# Editing a minibinder against a PTS EIIB domain

The target is a PTS EIIB type-4 domain-containing protein from Bacillota, possibly just one domain of it.

Target sequence: MIMTLRIDERLIHGQVIATWLKSLSISHIIVANDAAAKDEVLQKTLKMVLPPEQKCLMKGVEDAIRILRDPRCDDMRILLVTANPADAYSLVKSVKGIPEVNLANYGSITKAKVQGKVTVSGMVYLDSEDIEATNALIGTGIPVFTQKTPSDPKKKLTHIS

Starting binder, 94 residues: QEELLEELDDLFFLFARAVVIYLEKNGFYDDDDDDDDLGFDDDPYKNPPFELFRRFRRSFFEFVDDDYSDDEIEEFKKEFIKFFEEFLKALRRQ

The site includes the target's helical stretch from E40 to V49, the region from R10 to K22, and a strand surface around I30 and L57. Everything here is computational: structures and verdicts both come from prediction, not experiment.

Each step edits the binder and is compared with the working design, the best so far. Target residues are always labelled as such.

## Step 1

F to M at position 13, V to I at 20, L to Y at 38 and F to M at 53 are predicted to be very harmful. Originally, F13, V20 and F53 cover the target's helix between V41 and M48, while L38 lies against target D70 and R72. The variant cannot be placed reliably, so the responsible edit is unclear.

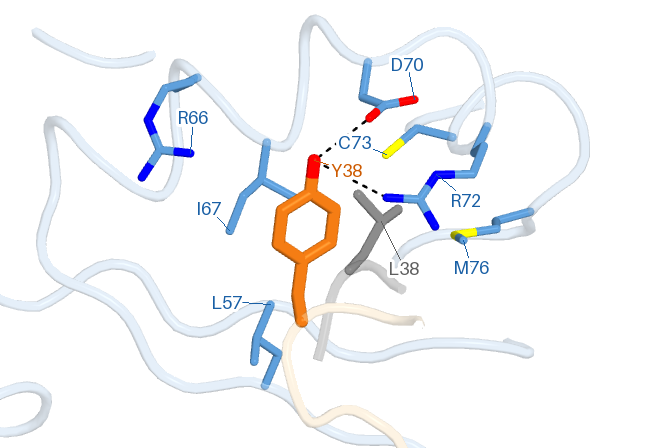
L to Y at 38 near target I67, D70 and R72, with the old side chain gray, the new one orange and target residues blue. Throughout, dashed lines are the polar contacts of just the one model drawn; the text follows the consensus of the predictions, so the two can differ.

## Step 2

With F to S at positions 12 and 61, computed binding goes down. F12, in the first helix, touches target V49; F61, in the second, covers target A18 and V49 through P51. No dependable pose emerges, but small, polar serines would plausibly leave this greasy patch uncovered.

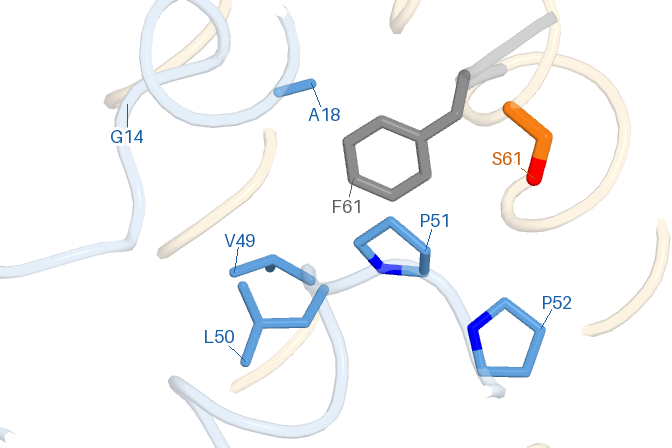
F to S at 61 near target A18, V49, L50 and P51.

## Step 3

A to K at position 16, L to A at 38, F to Q at 40 and R to Y at 58 score far below the working design. A16 sits against target M48, and R58 against target P52. In the loop, L38 meets target R72 and F40 nestles among target H28, I30, L57 and M76. Crowding at 16 or lost hydrophobic bulk in the loop could matter, though the variant's placement is uncertain.

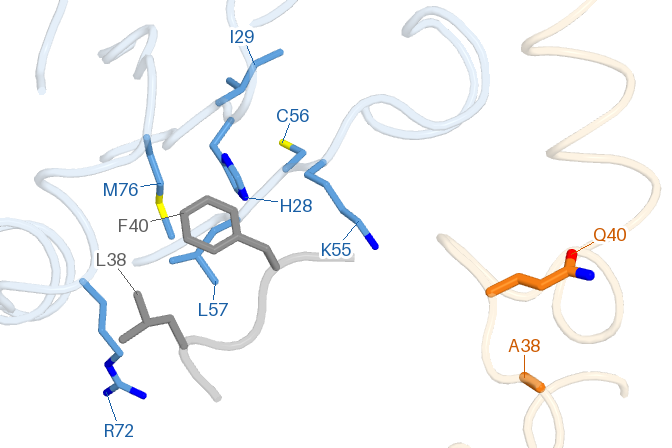
F to Q at 40 and L to A at 38, overlaid on the earlier pose, near target H28, L57, R72 and M76.

## Step 4

F to Y at position 12, L to I at 23, F to L at 40 and F to S at 53 are predicted to be deleterious. L23 has no stable partner, but the phenylalanines contact target V49, the strand pocket and target M48, respectively. Without a trustworthy pose, disturbed packing is only a guess.

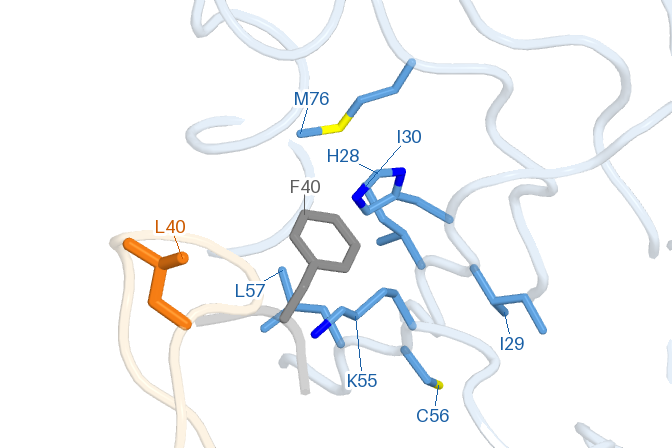
F to L at 40, overlaid on the earlier pose, near target H28, I30, L57 and M76.

## Step 5

Computed binding drops with D to L at position 42 and F to M at 53. M53 still touches target M48, while loop residue 42 switches from target E53 to K55. F40 loses target K55 and C56, suggesting a less well seated loop.

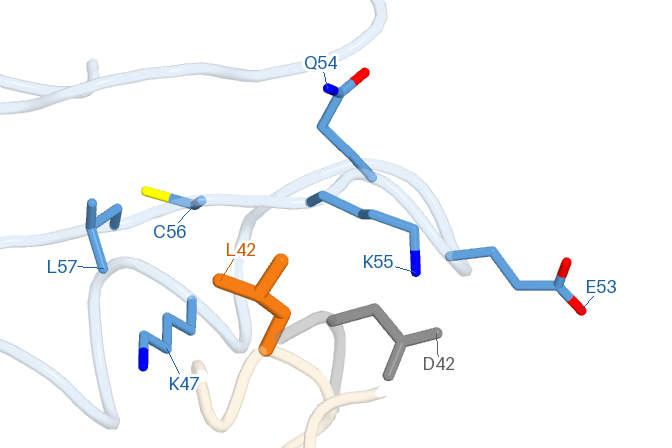
D to L at 42 near target E53 and K55.

## Step 6

E to L at position 24 and D to G at 41 are predicted to be helpful. E24, in the first helix, forms a salt bridge with target K44 but sits near the like-charged target E40. Leucine keeps the packing against that lysine without the repulsion. G41 gives up a salt bridge to target K47 and a backbone hydrogen bond to target C56. Charge relief or a more flexible loop may outweigh those losses. Both edits carry forward.

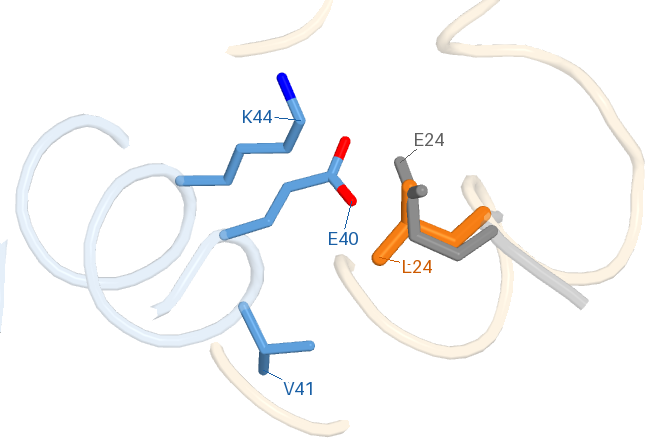
E to L at 24 near target E40, V41 and K44.

## Step 7

With D to Y at positions 9 and 65, computed binding goes up. D9 touches target H13 and Q15; Y9 spans target H13, G14 and V49 and hydrogen-bonds to the backbone of target I12. Y65 trades a salt bridge with target K22 for packing on target A18 and K22, plus a hydrogen bond to that alanine's backbone. A ring with a polar tip seems to suit these surfaces. Both tyrosines join the working design.

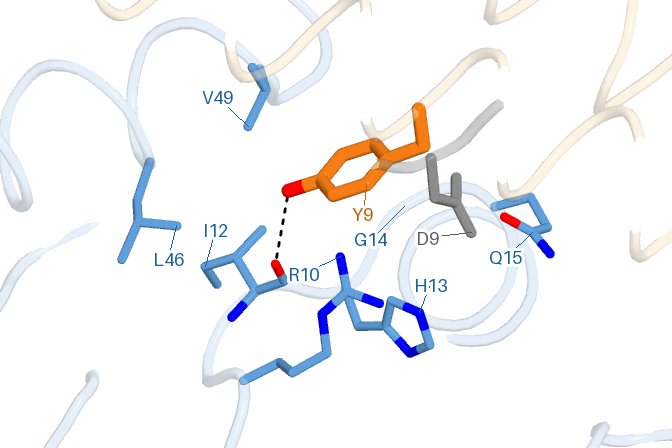
D to Y at 9 near target I12, H13, G14 and V49.

## Step 8

The pair F to Y at position 13 and V to R at 19 scores below the working design. F13 covers target L42, T45 and L46, whereas Y13 keeps only the threonine. R19 still touches target M48, but brings charge to a hydrophobic contact. E6 also loses its bonds to target R10 and H13. Either edit could be responsible.

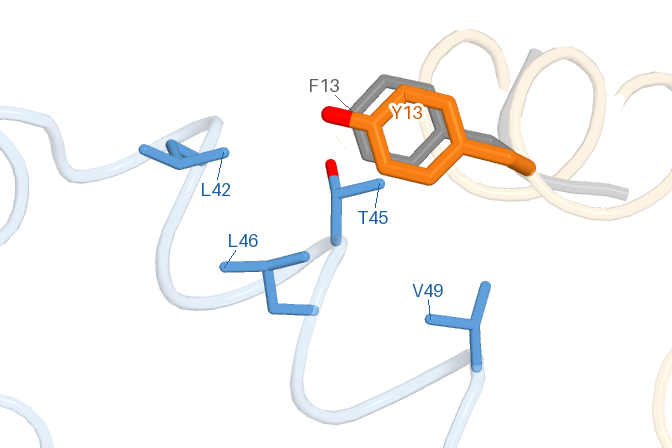
F to Y at 13 near target L42, T45 and L46.

## Step 9

R to K at position 17, L to Q at 23, Y to I at 45 and N to K at 47 are predicted to be harmful. K17 settles against target V41, which R17 only grazes, and neither Q23 nor K47 holds a contact. In the loop, I45 keeps target M48 but loses target K44. These small differences explain little.

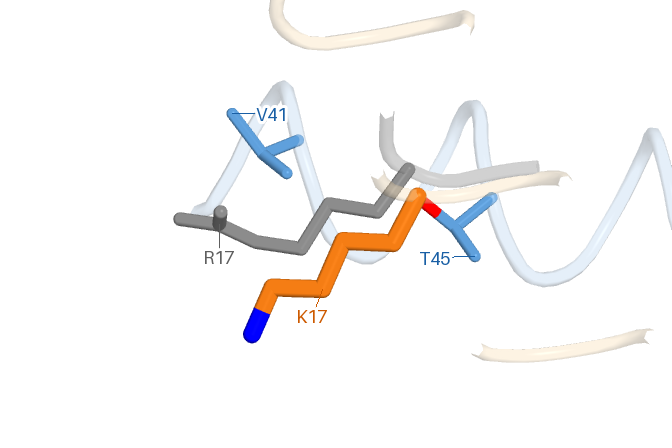
R to K at 17 near target V41 and T45.

## Step 10

Computed binding falls after L to N at position 5 and Y to W at 9. N5 loses leucine's contact with target Q15. W9 reaches target I17 and A18 but lacks tyrosine's backbone hydrogen bond, and F13 leaves target L42 and T45. The first helix may be sitting less favorably.

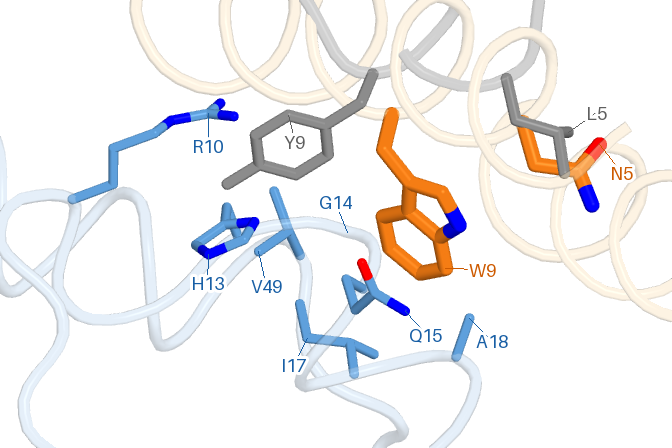
Y to W at 9 and L to N at 5 near target G14, Q15, I17 and A18.

## Step 11

E to H at position 6, F to Y at 12, L to A at 38 and F to L at 40 are predicted to be strongly deleterious. The pose shifts. A38 and L40 lose the loop's hold on the target's I67 region and strand pocket, and H6 lacks E6's salt bridge to target R10. Y12 adds a hydrogen bond to the backbone of target V49, apparently too little compensation.

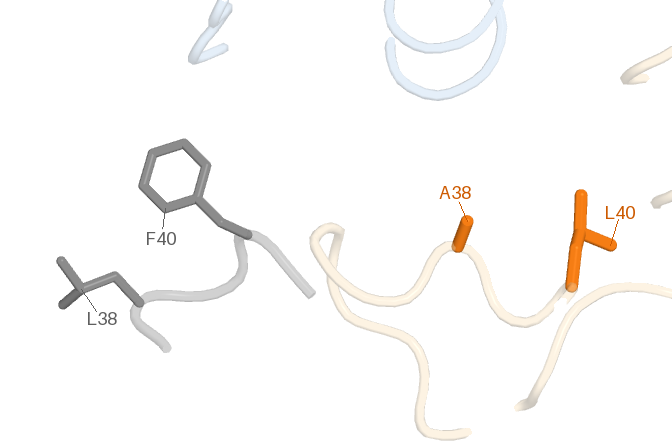
F to L at 40 and L to A at 38, with the old binder overlaid on the new pose and no target residue close enough to draw.

## Step 12

F to V at position 61 and Y to R at 65 send computed binding down. F61 spans target A18, L50 and P51; valine reaches only the proline. R65 hydrogen-bonds with target K22 but loses target A18. The second helix probably misses the breadth of its rings.

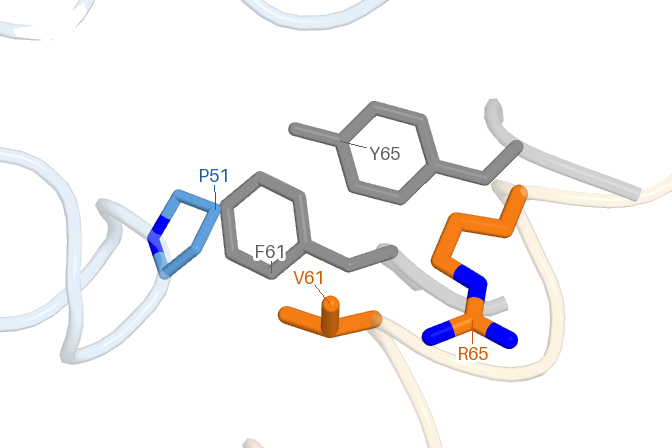
F to V at 61 and Y to R at 65, with the old binder overlaid on the new pose, near target P51.

## Step 13

F to Y at position 13, D to S at 35, F to Y at 61 and E to Q at 74 are predicted to be beneficial. Y61 keeps target L50 and P51, swaps target A18 for V49, and hydrogen-bonds to that valine's backbone. Y13 retains target L42 and T45, while positions 35 and 74 have no lasting contact before or after. F40 and Y45 gain hydrogen bonds to target K47 and K44, respectively.

Y61 is a plausible contributor, though not isolated, and Y13's presence here casts suspicion on R19 in step 8. All four edits are kept.

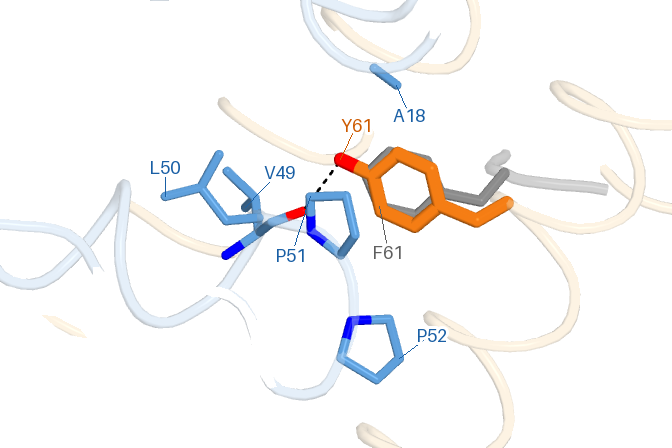
F to Y at 61 near target V49, L50 and P51.

## Step 14

Y to E at position 9, F to I at 12, Y to N at 29 and F to L at 40 score below the working design. E9 gains hydrogen bonds to the backbone of target G14 and Q15. However, I12 only brushes target V49, N29 loses target K44, and L40 leaves the strand pocket. The lost aromatic packing likely outweighs the new bonds.

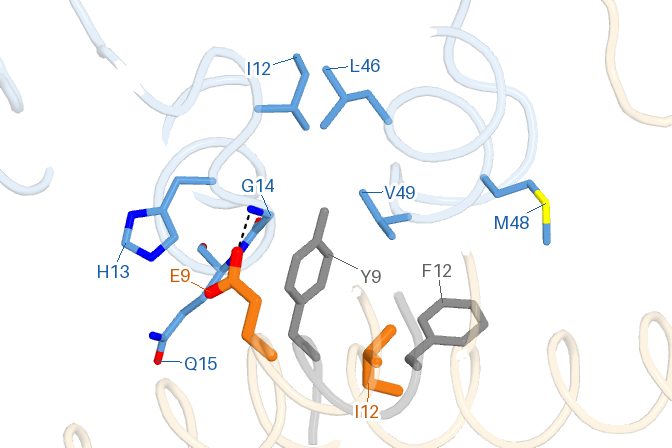
Y to E at 9 and F to I at 12 near target G14, Q15 and V49.

## Step 15

Computed binding falls sharply with E to P at position 6, Y to Q at 9, Y to H at 13 and Y to I at 61. Q9 keeps target G14, but residue 13 moves from target L42 and T45 to target H13 and V49. I61 loses all of tyrosine's contacts. Proline, lacking a backbone NH, may also distort the first helix.

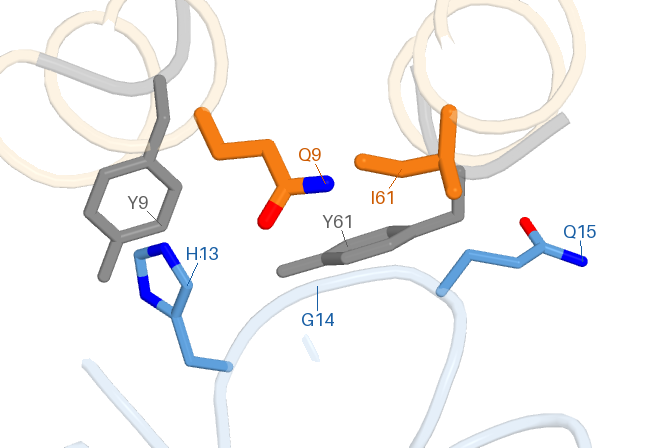
Y to I at 61 and Y to Q at 9, with the old binder overlaid on the new pose, near target H13, G14 and Q15.

## Step 16

F to W at position 40 and D to V at 42 are predicted to be very harmful. W40 stays in the pocket but loses target M76 and the backbone hydrogen bond to target K47. Y45 also loses that lysine and its bond to target K44. Residue 42 has no steady partner either way. An oversized ring or an altered loop shape could explain the drop.

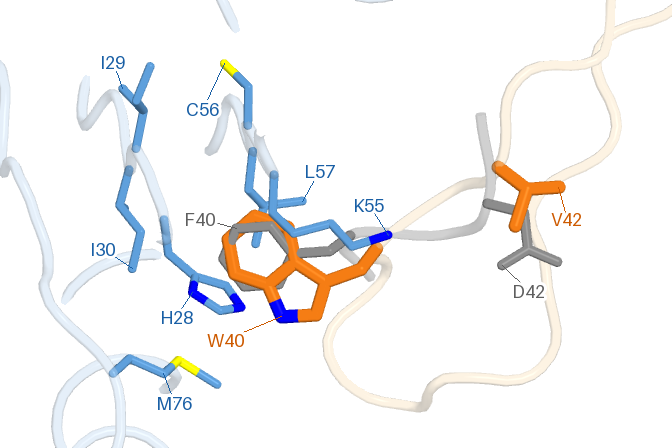
F to W at 40 and D to V at 42 near target H28, I30, L57 and M76.

## What this target wants

The best design comes from step 13 and carries the edits of steps 6, 7 and 13. It has a confidently modelled interface and predicted binding far above the start.

Final sequence: QEELLEELYDLFYLFARAVVIYLLKNGFYDDDDDSDDLGFGDDPYKNPPFELFRRFRRSFYEFVYDDYSDDEIQEFKKEFIKFFEEFLKALRRQ

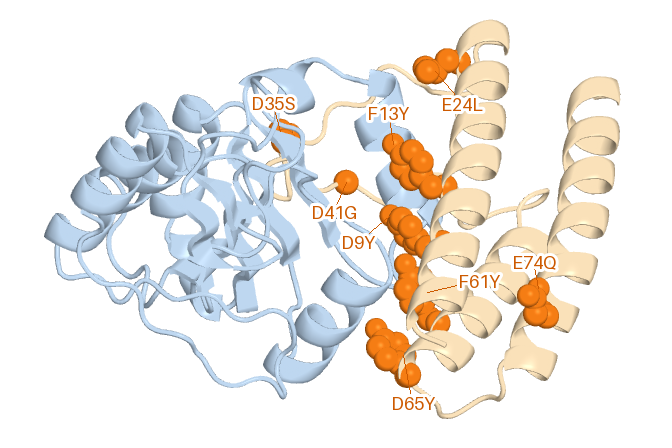
The final complex, with the target pale blue, the binder pale orange and side chains that differ from the start as orange spheres.

The predictions favor hydrophobic cover over the target's helix from V41 to V49, supplied by binder F12, an aromatic at 13, compact A16, V19 and V20, and F53. Uncharged L24 suits the spot beside target E40 and K44. In the loop, they favor F40 in the strand pocket, with L38, G41 and Y45 nearby. Tyrosines at 61 and 65 combine packing with hydrogen bonds to the target's backbone, and tyrosine is also favored at 9.

Edits always come in groups, so single-position preferences remain inferences. The predictions argue against replacing F12 or L38, swapping F40 for a smaller or larger residue, putting non-aromatics at 61, and adding charge beside target M48.